Q: The target is a bacterial NIPSNAP domain-containing protein, or possibly one domain of it.

Its sequence is MFYEFRTYTCVPGKLPIVLKRFETATLALFEKHRIQRITPLFTVAVGEDNMQIKYVLQWESHEERDRAWSAFRADPGWQKALAESEKDGQVVVKISNELLAAAPFSLK

The starting minibinder, 72 residues long, is SRLSRRERRARAVERAARDRSPDPLSIAYALARAAGLRDERVIHEFVQDLMRRGGTERERLLAYLKAEFGRQ

Folding the sequences together gives this model.
Amino acid sequence: MFYEFRTYTCVPGKLPIVLKRFETATLALFEKHRIQRITPLFTVAVGEDNMQIKYVLQWESHEERDRAWSAFRADPGWQKALAESEKDGQVVVKISNELLAAAPFSLK
Amino acid sequence: SRLSRRERRARAVERAARDRSPDPLSIAYALARAAGLRDERVIHEFVQDLMRRGGTERERLLAYLKAEFGRQ
């Protein structure tokens, strides 16, 4: 079991478009494909970079993660939502992934 | 075929990149599978070791795969 910390860096001014895509498509597709999100979606309220969305996923294995993301990417519903959100140009500059391990003493 | 172990790994990475997201964790998993690793504990250790090394080879591979497949 491990955690994946994801950070989206949006194109300036495009954060609302990316948030709308999460609201109308991405979160339902996470549930459909068993992509277990364990935090809210965070936006940066105060900070140096205000065009970011952050959240944490939990995985039981790398095989599970690979299967889930592969199915998500192949989903026609995702492909349609992505295309619609980008009809006027790119909206996400970068998605960063960090593999996180919990400190053992914090698992209870 | 008389491909070396390194050549077989390279071909497996190319096939995996065709069908997968170019994110660093997916690439590292594809490399683990190409190396013949199947046990989750062993794969997890391999992925961590690969990601921590950084290194020029890893950076080049990830940059190449992002350039070829990266709009995720």

Where does the binder sit?

A: It covers a helical patch of the target, including H62, E63, R65, D66 and R73, and nearby strand residues such as F2, E4, N97 and L99. The binder mainly uses helix 2, the loop before it, and helix 3. Structures and binding effects here are model predictions, so experiments might show something different.

Q: What does Q48N do in the binder's helix 3?

A: The mutant is predicted to bind worse. Q48 only grazes target L99, yet with the shorter amide the model cannot place the binder reliably. So light a contact does not readily explain the loss.

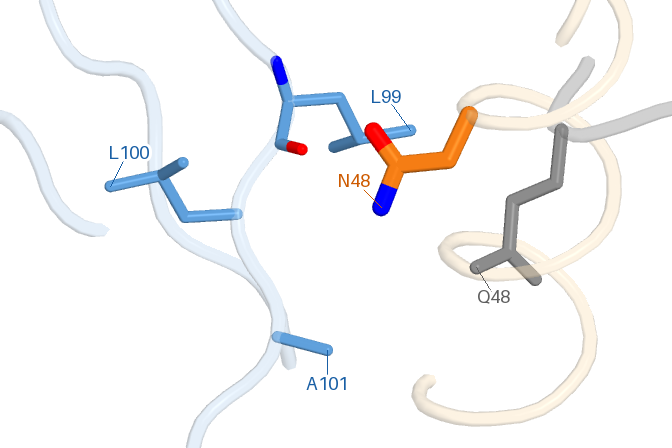
Q48N is laid onto the parent pose near target L99, L100 and A101, with the old side chain gray, the new one orange and target residues blue. Only one of the repeated predictions is pictured each time, with dashes for its possible hydrogen bonds; some don't hold up in repeat predictions, and the text doesn't count them.

Q: What about L25I/H44Q?

A: Predicted binding is weaker. L25 in helix 2 rests against target E4, R65 and N97, while H44 in helix 3 touches target F2, H62 and L99 and hydrogen-bonds to H62. The mutant has no dependable pose. Isoleucine's branching near the backbone may fit poorly, or glutamine may be a poor stand-in for the ring, but the effects cannot be separated.

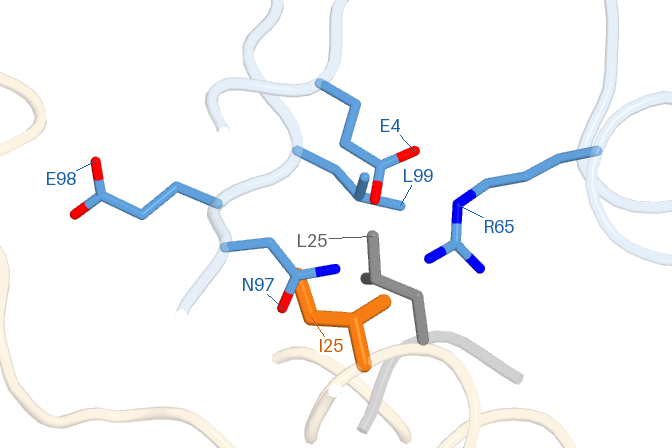
L25I is shown with target E4, R65, N97, E98 and L99.

Q: And I43Y, in helix 3?

A: It is less likely to bind, by the model. I43 lies against target H62, and with tyrosine the binder's placement becomes uncertain. The site may suit a compact hydrophobic side chain better than a large aromatic one.

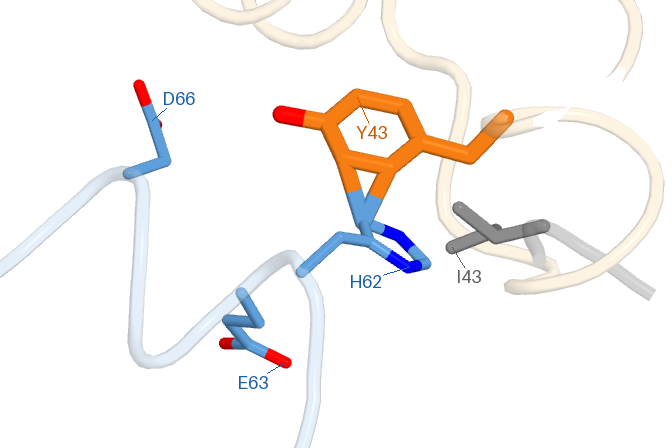
I43Y appears beside target H62, E63 and D66.

Q: How does E40S fare on the same helix?

A: It is predicted to bind worse. E40 touches target S61 and hydrogen-bonds to the backbone of H62, near the start of a target helix, where a carboxylate is often a good partner. Serine is short and neutral, which may be why no clear pose emerges.

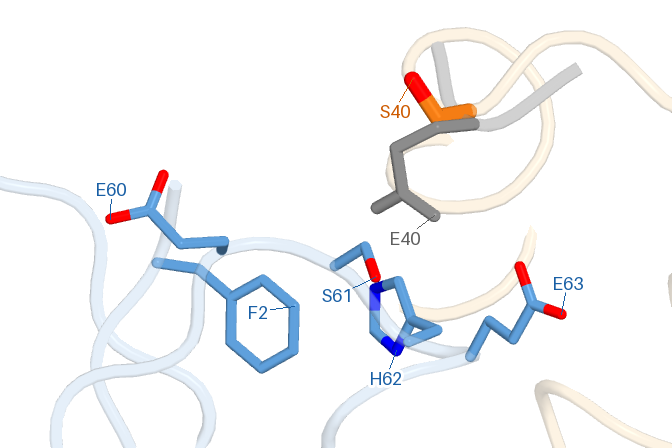
E40S is overlaid on the parent pose near target S61, H62 and E63.

Q: What happens with the loop substitutions S21D/Q72M?

A: Predicted binding weakens. S21 touches target R73, while the binder's terminal Q72 has no lasting contact. Aspartate might seem a natural partner for arginine, but the mutant cannot be placed with confidence, and the contacts do not reveal which substitution is responsible.

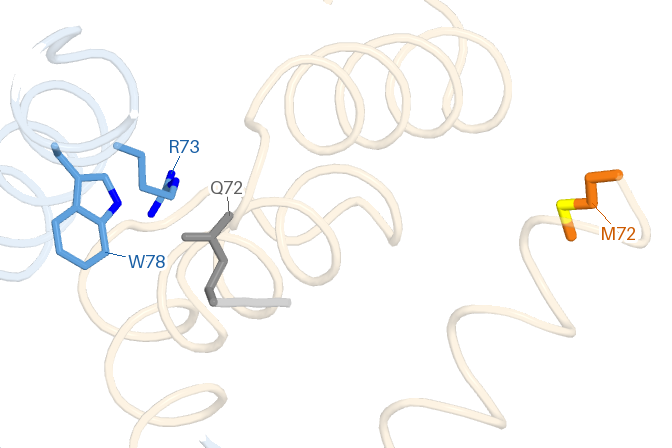
Q72M is laid onto the parent pose with target R73 and W78.

Q: And E45R/E57D?

A: This mutant is predicted to bind far better. Position 45 in helix 3 has no stable target contact before or after. Loop residue E57 has none either, but D57 forms a salt bridge with target K94. The pose shifts, and binder D23 comes against target N97. The shorter acid may meet the lysine more readily, though the charge reversal at 45 could also contribute. The mutant becomes the parent sequence, on which further substitutions are made.

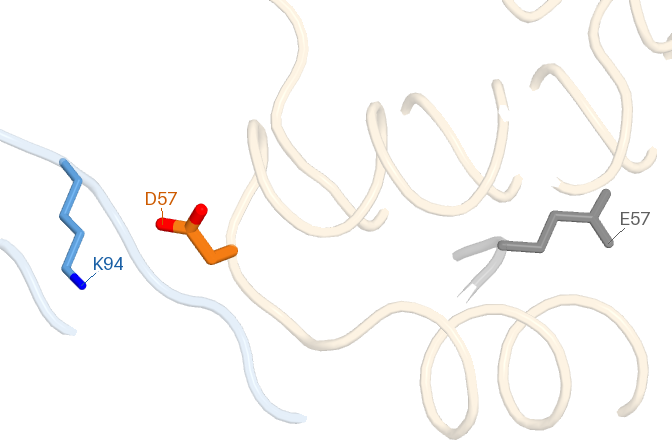
E57D is shown with target K94, the old binder laid onto the new pose.

Q: On that parent sequence, what does S21T/I43N do?

A: It makes binding far less likely, by the model. S21 now only brushes target R73, while I43 still leans on H62. The mutant has no reliable pose. Polar asparagine plausibly gives up hydrophobic contact with the histidine ring, although threonine may share the blame.

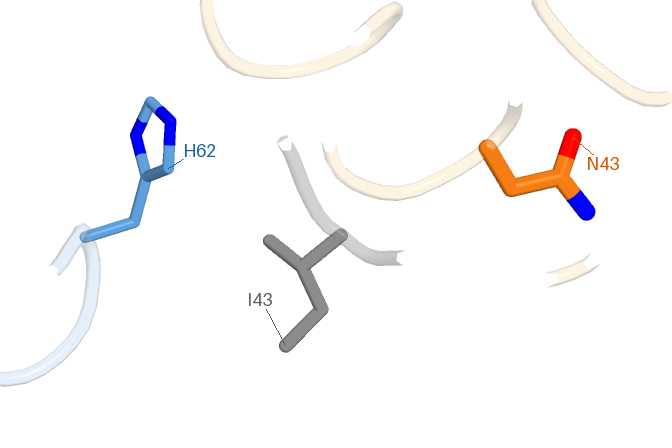
I43N is overlaid on the parent pose beside target H62.

Q: What about P22L, in the loop before helix 2?

A: Predicted binding is stronger. P22 makes no persistent contact, and L22 just reaches target R73. That seems too little to explain the gain, so freeing the loop from proline's constraint may matter too. P22L joins the parent sequence.

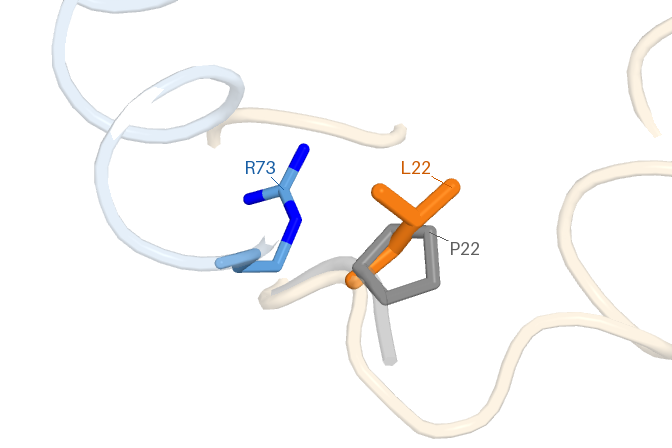
P22L is shown with target R73.

Q: And P24A, at the start of helix 2?

A: The mutant is predicted to bind better. P24 sits against target N97, whereas A24 hydrogen-bonds to it through the backbone. Alanine has the backbone NH that proline lacks, which probably allows this. Binder D23 also gains a hydrogen bond to N97, M51 comes against that same residue, and T56 hydrogen-bonds to target S96, although D57 loses its salt bridge with target K94. P24A is carried forward.

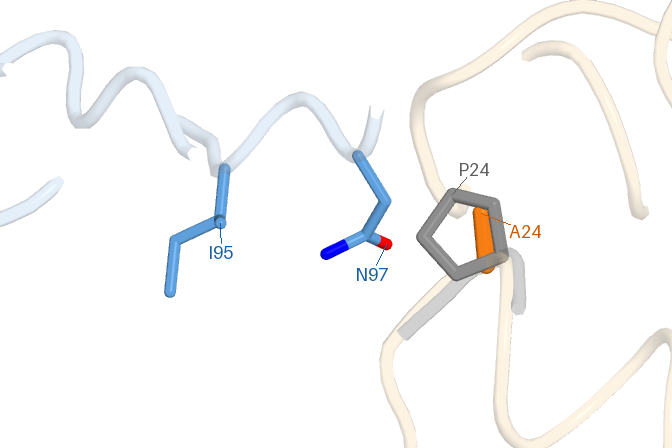
P24A appears with target I95 and N97.

Q: What does D23G do in the adjoining loop?

A: Predicted binding is much weaker. Despite lying near the like-charged target E4, D23 forms salt bridges with target R6 and R65 and hydrogen-bonds to N97. Glycine removes the carboxylate and may loosen the loop, and the model no longer settles on a pose.

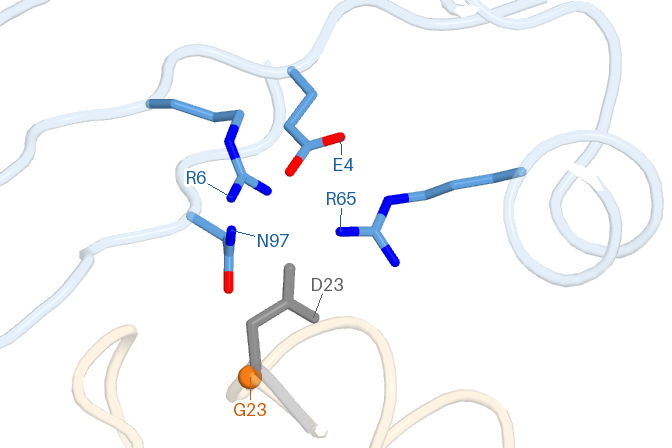
D23G is laid onto the parent pose among target E4, R6, R65 and N97.

Q: How about E40H?

A: It is far less likely to bind, by the model. E40 still touches target S61 and bonds to the H62 backbone, and with histidine the placement is uncertain. Like serine, histidine lacks the negative charge that seems to suit this end of the target helix.

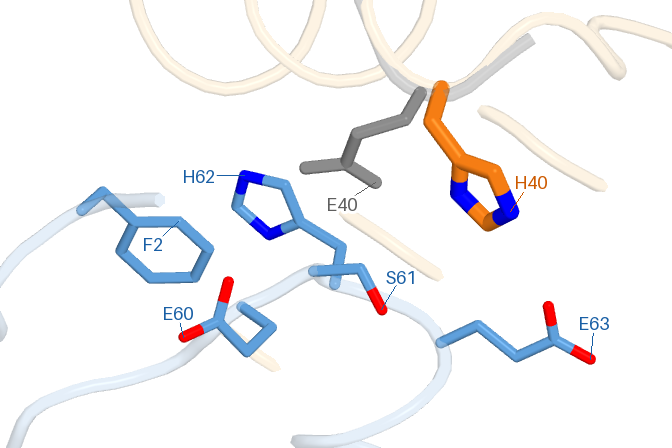
E40H is overlaid on the parent pose near target S61, H62 and E63.

Q: What comes of M51Y, in helix 3?

A: The mutant is predicted to bind far worse. M51 rests on target N97, and Y51 hydrogen-bonds to it instead, while binder S21 gains a hydrogen bond to target R73. However, binder A24 and L25 lose their backbone hydrogen bonds to N97, and D23 loses its packing there. The bulky tyrosine apparently gains its own bond at the expense of a more valuable network.

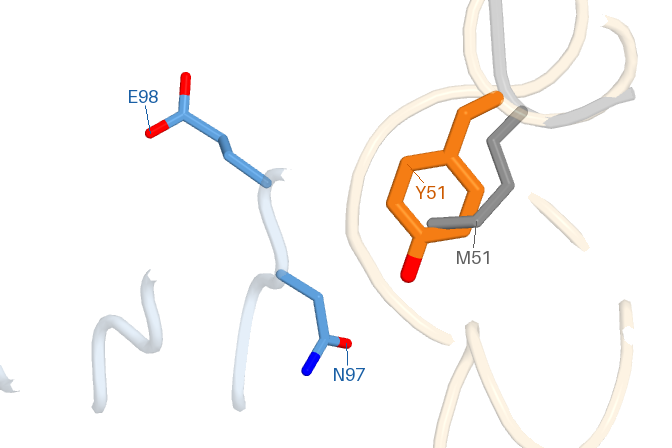
M51Y is shown with target N97 and E98.

Q: And E40D/H44E?

A: Predicted binding is much weaker. D40 keeps the contact with target S61 and the bond to the H62 backbone, and also presses against H62. E44 still touches and hydrogen-bonds to H62 but loses target F2. The pose shifts: binder L22 and S26 engage target R73, and Y29 hydrogen-bonds to H62. Binder D23 leaves target E4 behind but also loses its salt bridges with R6 and R65. Those bridges and the F2 contact may outweigh the gains, though neither substitution is tested alone.

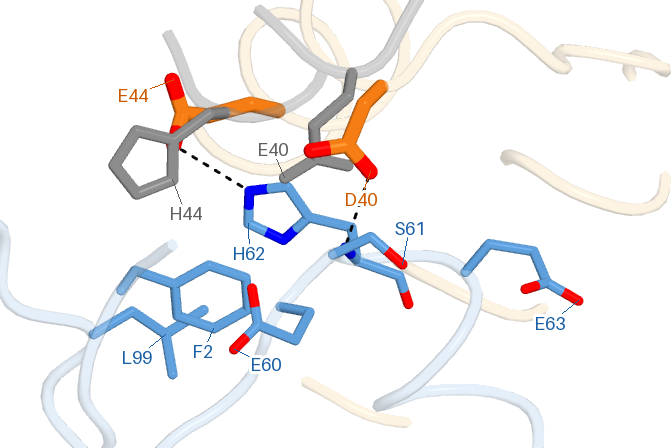
E40D/H44E is shown with target F2, S61, H62 and L99.

Q: What about S26D/E40H?

A: The model makes this mutant far less likely to bind. S26 in helix 2 hydrogen-bonds to target R65, and E40 to the H62 backbone. Aspartate could in principle pair with the arginine, but there is no trustworthy pose to show it. E40H is already very damaging alone, so the effect of S26D remains unknown.

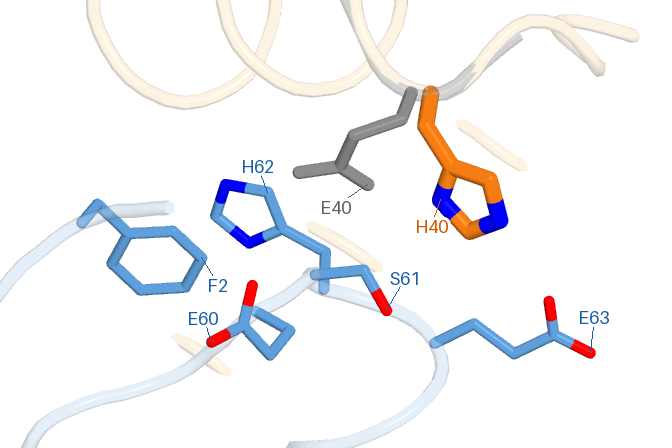
E40H is laid onto the parent pose beside target F2, S61 and H62.

Q: How does I43S/T56S fare?

A: It is predicted to bind much worse. I43 contacts target H62. Loop residue T56 hydrogen-bonds to target S96, pairs backbone to backbone with N97, and nestles against N97 and E98. Serine keeps the hydroxyl at 56 but removes nonpolar surface at both positions, and either loss could explain why the pose becomes uncertain.

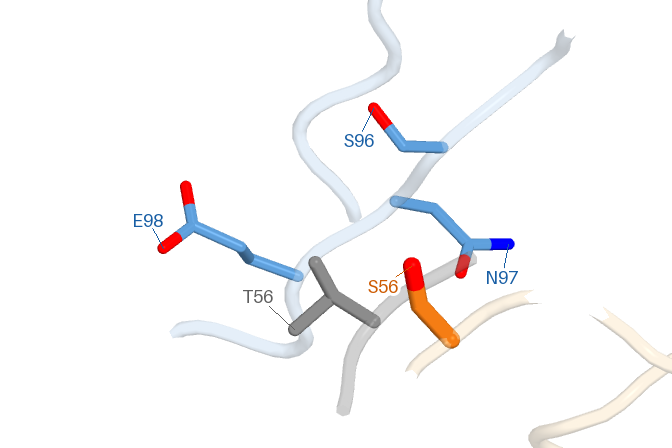
T56S appears with target S96, N97 and E98.

Q: What does D19R do, in the loop before helix 2?

A: Predicted binding is far weaker. D19 has no consistent target contact, yet the mutant cannot be placed reliably, so the contacts offer no explanation. Another positive charge in this arginine-rich stretch might disturb the binder itself.

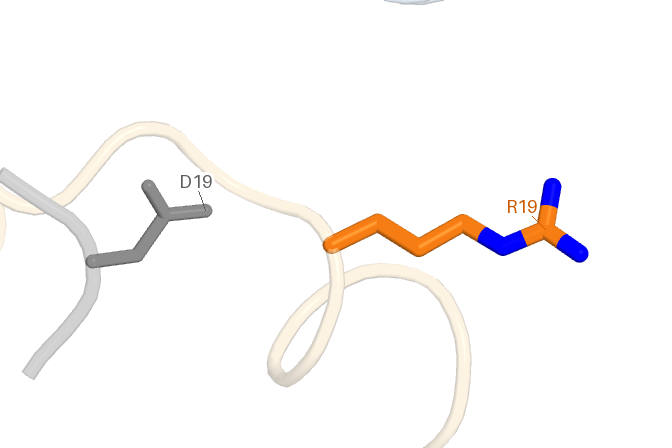
D19R is overlaid on the parent pose, with no target residue close enough to draw.

Q: And V47L, in helix 3?

A: Predicted binding is about the same. Both valine and leucine lie against target H62, suggesting room for a slightly larger aliphatic group without any clear benefit. The parent sequence keeps V47.

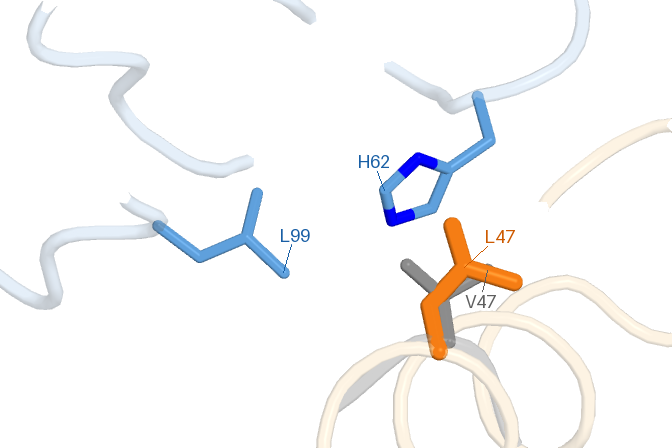
V47L is shown with target H62 and L99.

Q: Which design comes out best overall?

A: The one carrying P22L/P24A/E45R/E57D, which is predicted to bind far better than the start and has a confidently modelled interface.

Its sequence is SRLSRRERRARAVERAARDRSLDALSIAYALARAAGLRDERVIHRFVQDLMRRGGTDRERLLAYLKAEFGRQ

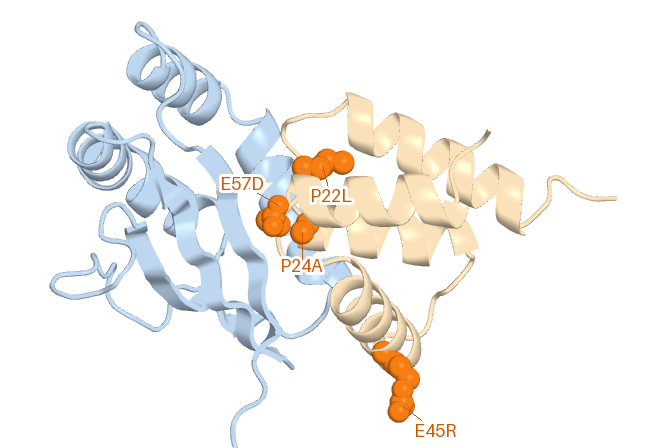
The final complex shows the target in pale blue and the binder in pale orange, with the P22L/P24A/E45R/E57D side chains as orange spheres.

Q: So what does this target want from a binder?

A: The predictions favor a hydrogen-bond network around target N97, supplied by binder D23 and the backbones of A24, L25 and T56, with flexible M51 alongside. D23 also offers an acid to target R6 and R65, while L25 gives R65 nonpolar contact and S26 gives it a hydrogen bond. Leucine at 22 and alanine at 24 are preferred to proline, and R45 and D57 are favored as a pair, with D57 beside target K94.

Around target H62, they favor glutamate at binder position 40 for the backbone bond, aliphatic side chains at 43 and 47, and histidine at 44, which also reaches target F2. The ring of binder Y29 covers target H62, E63 and D66, though no alternative is tested.

They argue against removing the acids at binder positions 19, 23 or 40, and against tyrosine at 43 or 51. Small polar residues at 43 also look unfavorable, although they appear only alongside other substitutions.